The target was an EthD domain-containing protein from a Chloroflexota bacterium.

Target sequence: MPGSALLLIRLDVDPAIEDEFNVWYHEEHIPNMLRKVPGFLSGRRYRAVGLTPGSQPNPGQQRYLALYELADAGVVESPTYWATRPSSATASERSKRMYGEFRNFARGVYQRVLSCPDLEPADLSAARYVLQVSVEVDPAVDEEFNDWYNTEHLPLLAAAEGVLRAHRYKVHPAASRLAGDLTTYVALYDMASPEAMISAGWKHGVTTPWTKRIRTFFRRRIFDLYERVYPA

Starting minibinder sequence: MSDSEEDKLIDEIFKTLKKLYKEKEKLVKKIEKYEKKKKENEGDEEKVKKYQKEIEKYQKKLQGVVAIAKGLQLMIM

Structure prediction before any mutation:
Amino acid sequence: MPGSALLLIRLDVDPAIEDEFNVWYHEEHIPNMLRKVPGFLSGRRYRAVGLTPGSQPNPGQQRYLALYELADAGVVESPTYWATRPSSATASERSKRMYGEFRNFARGVYQRVLSCPDLEPADLSAARYVLQVSVEVDPAVDEEFNDWYNTEHLPLLAAAEGVLRAHRYKVHPAASRLAGDLTTYVALYDMASPEAMISAGWKHGVTTPWTKRIRTFFRRRIFDLYERVYPA
Amino acid sequence: MSDSEEDKLIDEIFKTLKKLYKEKEKLVKKIEKYEKKKKENEGDEEKVKKYQKEIEKYQKKLQGVVAIAKGLQLMIM
């Protein structure tokens, strides 16, 4: 069920057409990708919200995030994927118009490094939020950073109350990080609510001696919270 | 700051955040309550003014609670 790669899309859209754009995205675009492209395993879409309930999204956070699980990174190099692109004769006129409305576009193909839980499909119907944590780290500490994340940090945070599943990813070397300002590492936390981040388990996961040491080596660490809009 | 002192500060921040999140929920419910009362009494100018005044009072409190919570949450990120 879980694929080995992730297609991550962030964008803004002109407010004047936002309602129509969202209808197209949810009723046509995502279903079309899942139906027409073997290896597009799932699609979810989210709207930006503030990290603290009631606050505004981060400055520079794109209003929308789309996440596609891919069987592997080769899927975005396949002829069936190419047939969905704006330049393809098989793209509908509506889709061609809507592709032209993407603003502040960012796109990344990521290789899955670890998921917690790893093997069990989670019931993600309660995952109304996703936290995207975007990271760049001092190259000199890269090996220890990955060891810490894989063996301690992700498992501890995944066990926190209100966290349904956690994933971490590294930008895929062959599939390019060409569009927009995206980081080498991304973690995704599926959450029932933002309160997961103030739970006792979350506190434990962010206060270990190892975490305190690793924290000093981050070059970028960005926390963007999103609320699910698809599936509804 | 020593690790022990840092741990105590972080404990207090998490404890305070939990209280602020609960207070935020209470304030949202109070605002919703008075919005409903205002709508139910649309024809009574004095009641509408009264309920709007309560809404504005709780909105200001809510803004303060959110701002404090945001500041504390950034400290533990």

All structures and binding outcomes described here were computed rather than measured.

## Mutant 1: F14Y and M77I

Together, F14Y and M77I were predicted to impair binding, and the starting design remained the parent. In the binder's first helix, Tyr14 met target Ile198 and Lys203, as Phe14 had. At the C-terminus, Ile77 kept contact with target Phe223 and a backbone hydrogen bond to Arg221, but lost Leu51. Binder Lys18 also left target Ile198. Reduced nonpolar contact may explain the decline.

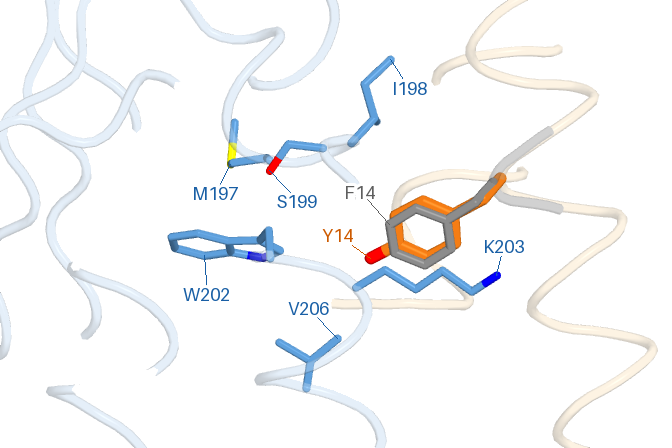
F14Y near target Ile198, Trp202 and Lys203, with the old side chain gray, the new one orange and target residues blue. Throughout, dashed lines are the polar contacts of just the one model drawn; a bond that most other predictions lack is treated as absent in the text.

## Mutant 2: Q59K and Q73F

With Q59K and Q73F, both in the second helix, predicted affinity increased, and this mutant became the parent. Position 59 made no persistent contact as either residue. Gln73 had hydrogen-bonded to target Thr52, whereas Phe73 lay against Leu51, Thr52, Met197 and Ile198, and binder Tyr21 gained contact with Thr52. An aromatic ring plausibly suited this largely hydrophobic patch, although the replacements were not tested separately.

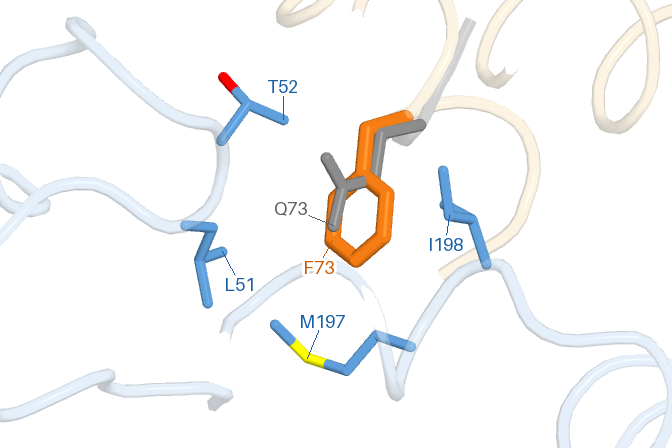
Q73F among target Leu51, Thr52, Met197 and Ile198.

## Mutant 3: K18R and V66K

The modelled interface deteriorated sharply with K18R and V66K, which were discarded. Binder Lys18 had rested against target Ile198; Arg18 hydrogen-bonded to its backbone instead. In the second helix, Val66 had covered target Gly54 and Ser55, but Lys66 reached only Gly54. Either loss of packing could have contributed.

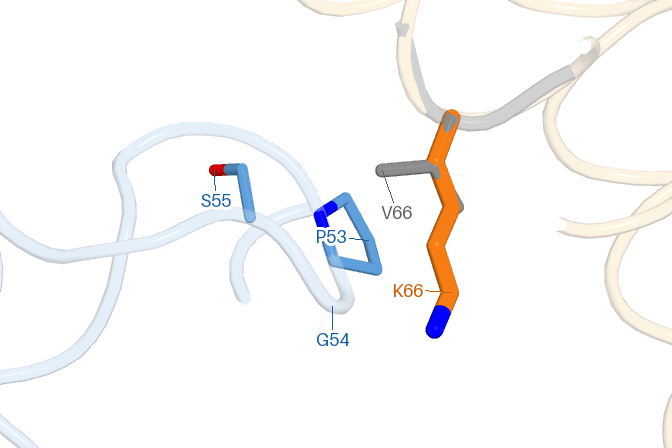
V66K beside target Pro53, Gly54 and Ser55.

## Mutant 4: D7S and M77I

Predicted binding was stronger with D7S and M77I, and both were carried forward. Ser7 gave up the salt bridge from Asp7 to target Lys212, but binder Asp3 and Glu6 each formed one in its place. Ile77 matched the parent's Met77 in contacting target Phe223 and Arg221, while the backbone of binder Ile76 gained a hydrogen bond to Arg215. Since M77I also appeared in mutant 1, its effect may have depended on the accompanying changes.

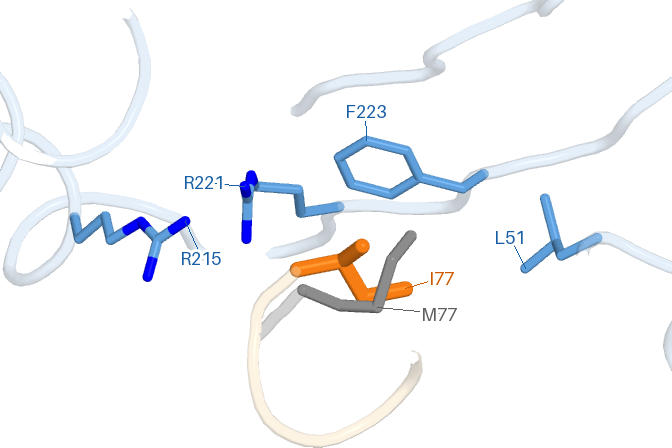
M77I near target Leu51, Arg215, Arg221 and Phe223.

## Mutant 5: L74F

L74F left predicted affinity essentially unchanged and was not kept. Near the end of the second helix, Leu74 had only grazed target Leu51, and the larger Phe74 made fuller contact with it. This added packing brought no evident benefit.

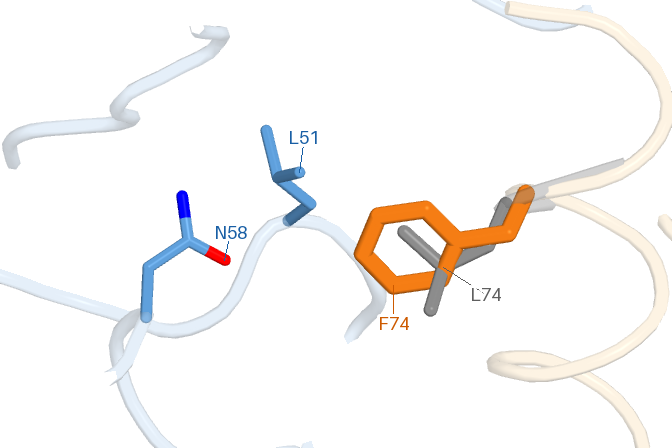
L74F near target Leu51 and Asn58.

## Mutant 6: D3N and L17A

The pair D3N and L17A was expected to hurt binding severely and was dropped. No reliable binding arrangement emerged, so new contacts could not be assigned. In the parent's first helix, Asp3 had paired with target Lys212 and Leu17 had leaned against Ile198. The mutant removed both the charge and most of the hydrophobic side chain behind these interactions.

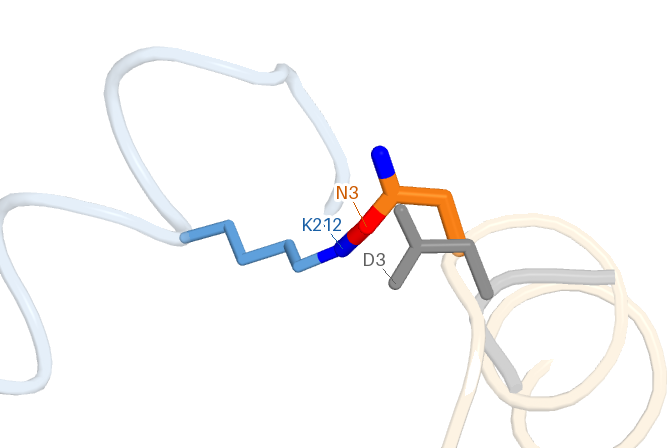
D3N and target Lys212.

## Mutant 7: L17Q and K70E

Predicted affinity fell steeply with L17Q and K70E, so the parent stood. Polar Gln17 only brushed target Ile198, and Glu70, in the second helix, lost the contact Lys70 had made with Ser55. Binder Tyr21 moved from target Thr52 toward Pro194 and the Glu195 backbone, and binder Lys24 gained a hydrogen bond to Thr52. These gains apparently did not offset the losses.

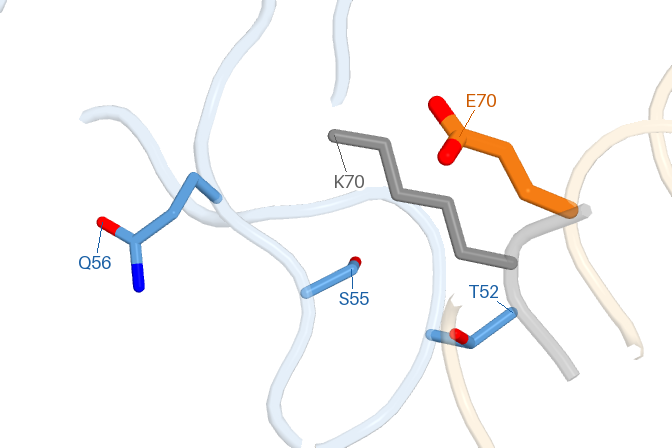
K70E near target Thr52, Ser55 and Gln56.

## Mutant 8: L17D

On its own, L17D was predicted to impair binding greatly and was rejected. The binder could no longer be placed with confidence. A short, charged side chain is a poor substitute for leucine against target Ile198, and aspartate may also have destabilized the binder's helix. This agreed with the poor outcomes of the pairs containing Ala17 and Gln17.

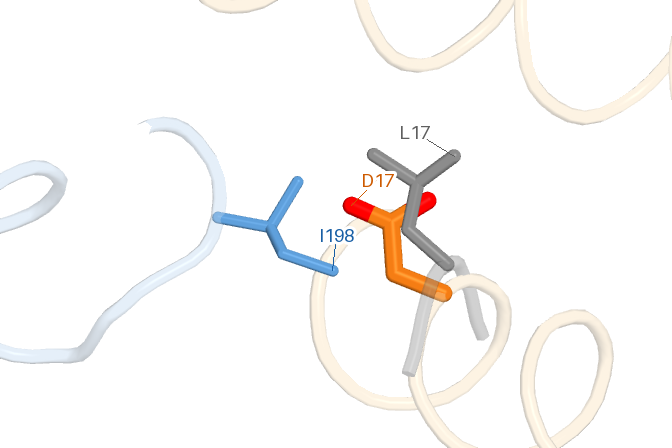
L17D beside target Ile198.

## Mutant 9: V66Q

V66Q made predicted binding much weaker and was not retained. Like Lys66 earlier, Gln66 kept target Gly54 but lost Ser55, and binder Tyr21 also parted from target Thr52. Compact, nonpolar valine appeared to fit this target loop better than a long side chain with a polar tip.

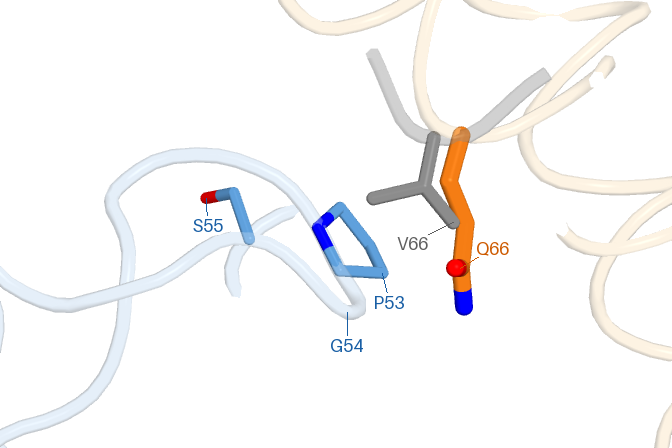
V66Q beside target Pro53, Gly54 and Ser55.

## Mutant 10: K24N and F73Q

Combining K24N with the reversion F73Q caused the modelled interface to deteriorate markedly, and neither was kept. In the first helix, Asn24 made only marginal contact with target Pro53, where Lys24 had rested. Gln73 skimmed target Thr52 and Met197 and lost Leu51 and Ile198. The result was consistent with a useful role for Phe73, without isolating it.

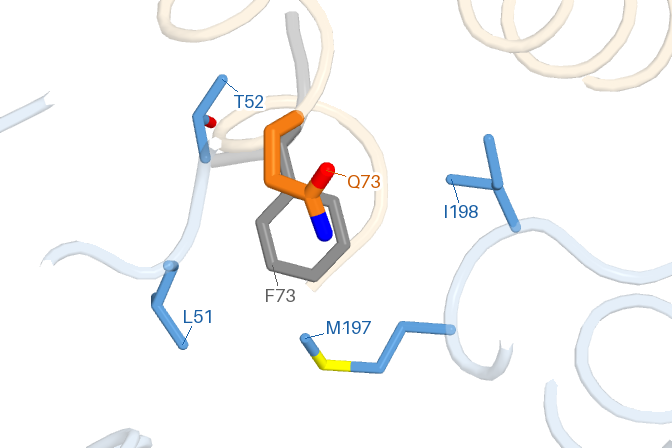
F73Q among target Leu51, Thr52, Met197 and Ile198.

## Mutant 11: F14L and K24R

A large decrease in predicted affinity followed F14L and K24R, leaving the parent in place. Leu14 still met target Ile198 and Lys203, and Arg24 still met Pro53. Binder Ile10 gained contact with target Lys203, binder Glu25 moved away from the like-charged Glu195, and binder Ile76 lost its backbone bond to Arg215. These mixed changes did not readily explain so large a decline.

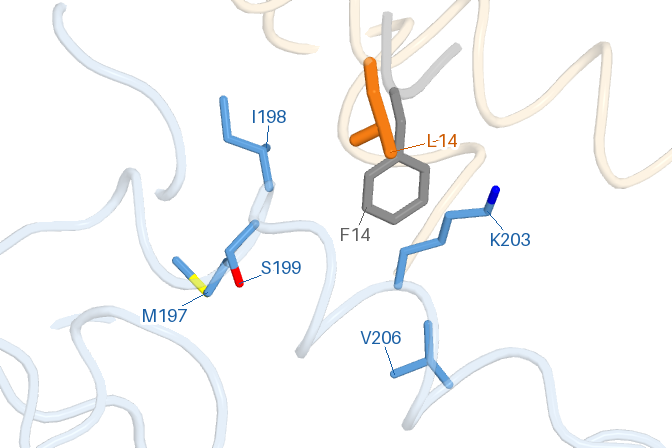
F14L near target Ile198, Lys203 and Val206.

## Mutant 12: L17I

With L17I, predicted binding was about the same, and Leu17 was retained. Isoleucine preserved the contact with target Ile198. Set against the alanine, glutamine and aspartate variants, this suggested that position 17 needed hydrophobic bulk more than one exact shape.

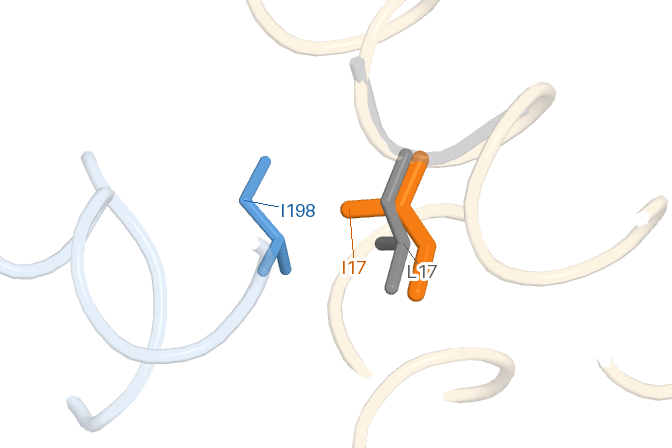
L17I beside target Ile198.

## Mutant 13: K24S

The modelled interface improved greatly with K24S, which gave the new parent. Lys24 had lain against target Pro53, whereas Ser24 nestled against Leu51 and Thr52 and hydrogen-bonded to Thr52. The whole binder shifted, possibly because a small hydroxyl-bearing residue allowed a closer fit to this loop.

Binder Glu6 exchanged its salt bridge with target Lys212 for one with Arg215 while staying against Lys212, and binder Ser7 hydrogen-bonded to Lys212. Binder Leu17 left target Ile198, and binder Tyr21 left Pro53. In the new pose, binder Lys70, Leu74 and Ile77 all engaged the target strand containing Phe223.

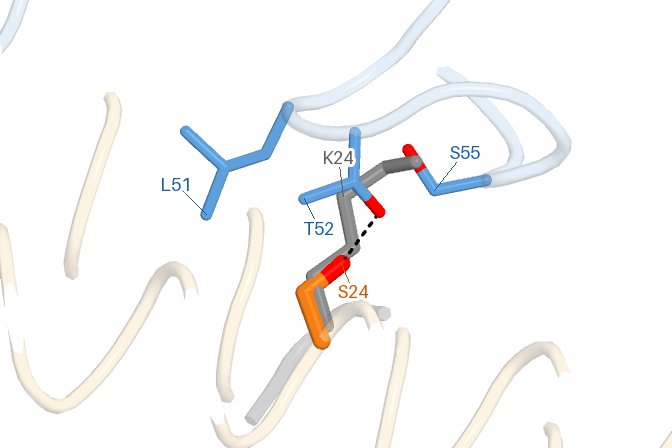
K24S near target Leu51, Thr52 and Ser55, with the old binder laid onto the new pose.

## Mutant 14: I77G

I77G was predicted to impair binding substantially and was discarded. Ile77 had sat among target Val133, Phe218, Arg221 and Phe223, with its backbone bonded to Arg215. Gly77 made only a backbone hydrogen bond to Arg221. The binder shifted, regaining the earlier contacts of Glu6, Leu17 and Tyr21, while Phe14 lost target Trp202. The terminal hydrophobic side chain therefore seemed to anchor the parent's pose.

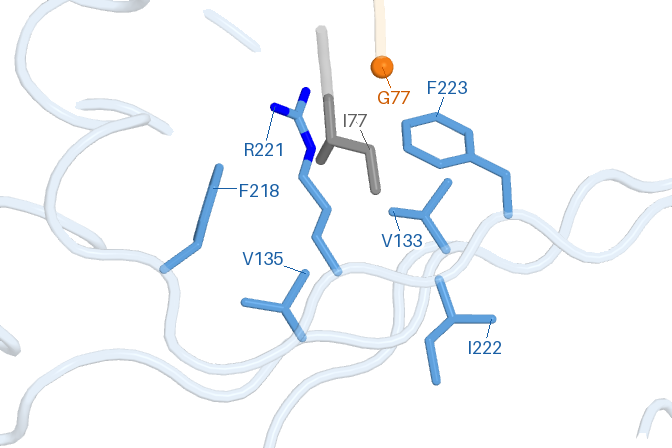
I77G near target Val133, Phe218, Arg221 and Phe223.

## Mutant 15: E25D and L74Q

Predicted affinity decreased with E25D and L74Q, and neither was adopted. Glu25, in the first helix, had touched target Thr52 near the like-charged Glu195; Asp25 met Pro53 instead. Leu74 had lain along target Arg221, Ile222 and Phe223 with a backbone bond to Arg221, but Gln74 made no lasting contact. The pose shifted, breaking the bonds from binder Glu6 to Arg215 and Ser7 to Lys212. Any relief of charge repulsion was apparently outweighed.

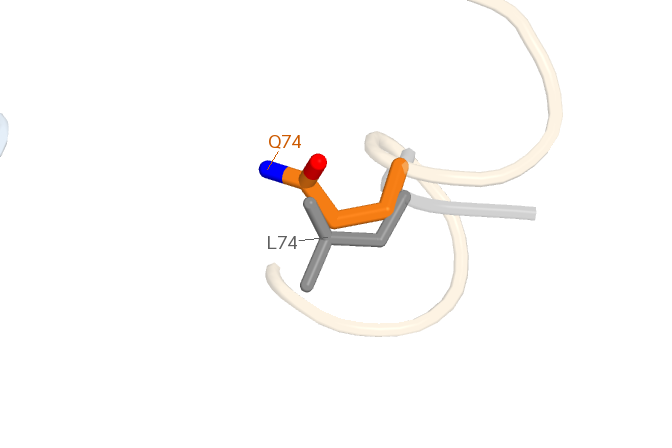
L74Q, with the old binder laid onto the new pose and no target residue close enough to be drawn.

## Mutant 16: V65I and K70L

Binding was predicted to be far weaker with V65I and K70L, and the parent was kept. Ile65 lost the faint contact Val65 had made with target Leu51. Lys70 had lain against target Asn58 and Phe223, hydrogen-bonded to the Phe223 backbone and formed a salt bridge with Asp224. Leu70, unable to form either polar bond, met Leu51 in a shifted pose. Losing that network was a plausible cause, though V65I may have contributed.

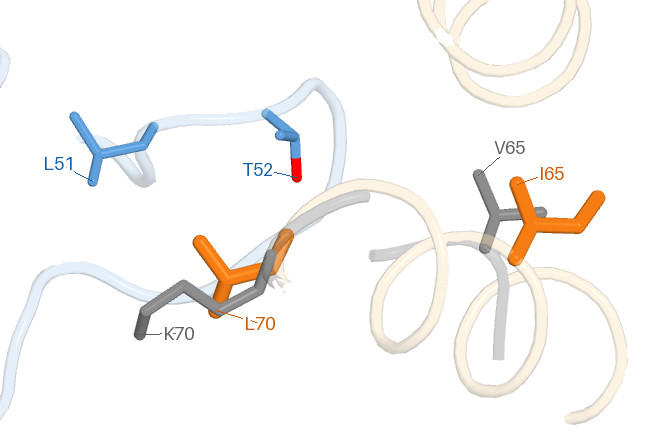
K70L and V65I near target Leu51 and Thr52, with the old binder laid onto the new pose.

## Mutant 17: E6Y

E6Y was expected to hurt binding and was not carried forward. Tyr6 contacted target Thr207, Lys212 and Arg215 and hydrogen-bonded to Arg215 and the Val206 backbone, but could not reproduce the Glu6 salt bridge to Arg215. As the pose shifted, the binder's N-terminus gained contacts, while Ser7 lost its bond to target Lys212 and Tyr21 lost Leu51 and its bond to Glu195. A carboxylate appeared to suit this basic patch better than an aromatic ring.

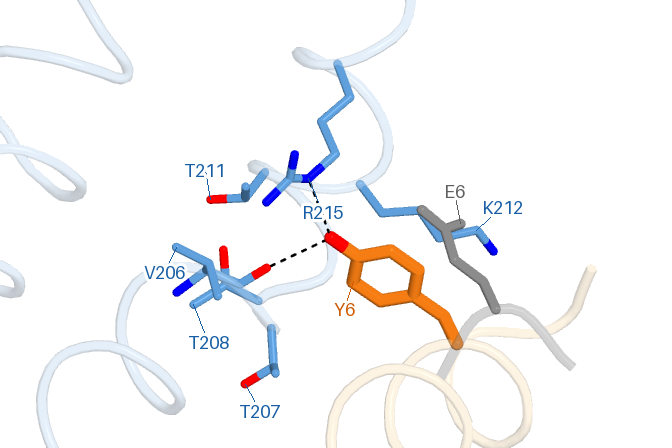
E6Y near target Val206, Thr207, Lys212 and Arg215.

## Mutant 18: I10M and I77K

The modelled interface deteriorated with I10M and I77K, and both were rejected. In the first helix, Met10 kept target Thr207 but lost Lys212. Lys77 made backbone bonds to target Arg215 and Arg221 and still touched Phe223, yet lost Val133 and Phe218, and the pose shifted again. A positive charge probably fitted poorly in a hydrophobic site bordered by arginines, although the two effects were not separated.

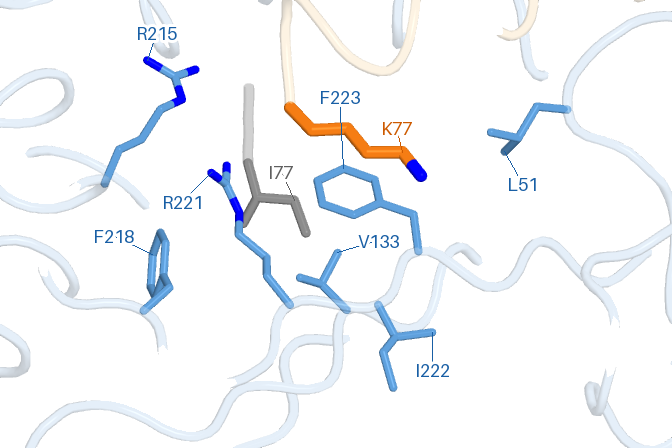
I77K near target Val133, Arg215, Phe218, Arg221 and Phe223.

## Final design and target preferences

Mutant 13 was the best design overall, carrying D7S, K24S, Q59K, Q73F and M77I. Its interface was modelled with confidence, and its predicted binding was far stronger than that of the starting design.

Final sequence: MSDSEESKLIDEIFKTLKKLYKESEKLVKKIEKYEKKKKENEGDEEKVKKYQKEIEKYKKKLQGVVAIAKGLFLMII

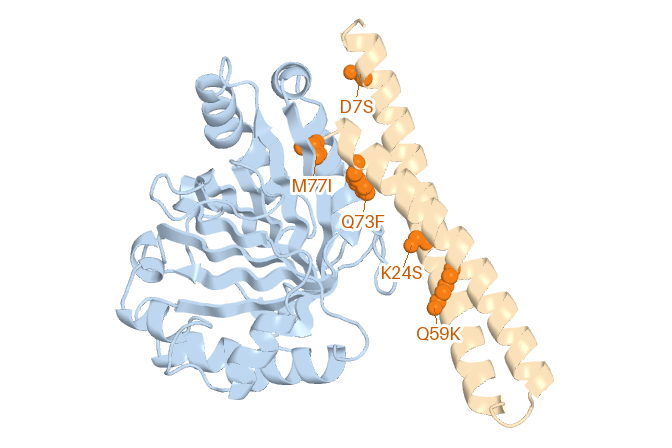
The final complex, with the target pale blue, the binder pale orange and side chains that differ from the start as orange spheres.

The predictions favored hydrophobic binder residues at the center and C-terminus of the interface: Phe73 against target Met197, Ile198 and Phe223, Leu74 along Arg221 to Phe223, and Ile77 beside Val133 and Phe218. Binder Phe14 and Tyr21 flanked target Ile198 in the final model. Position 17 accepted leucine or isoleucine, although it no longer touched Ile198 after the pose shifted. Facing the target loop from Gly50 to Ser55, compact residues were preferred, with serine at 24 and valine at 66.

Around this core, the favored design matched the target's charges: binder Asp3, Glu6 and Asp11 paired with Lys212, Arg215 and Lys203, respectively, and binder Lys70 with Asp224. The clearest changes to avoid, each tested alone, were aspartate at 17, glutamine at 66, glycine at 77 and tyrosine at 6. Evidence from paired replacements also argued, less directly, against polar residues at 73 and 74 and against giving up Lys70.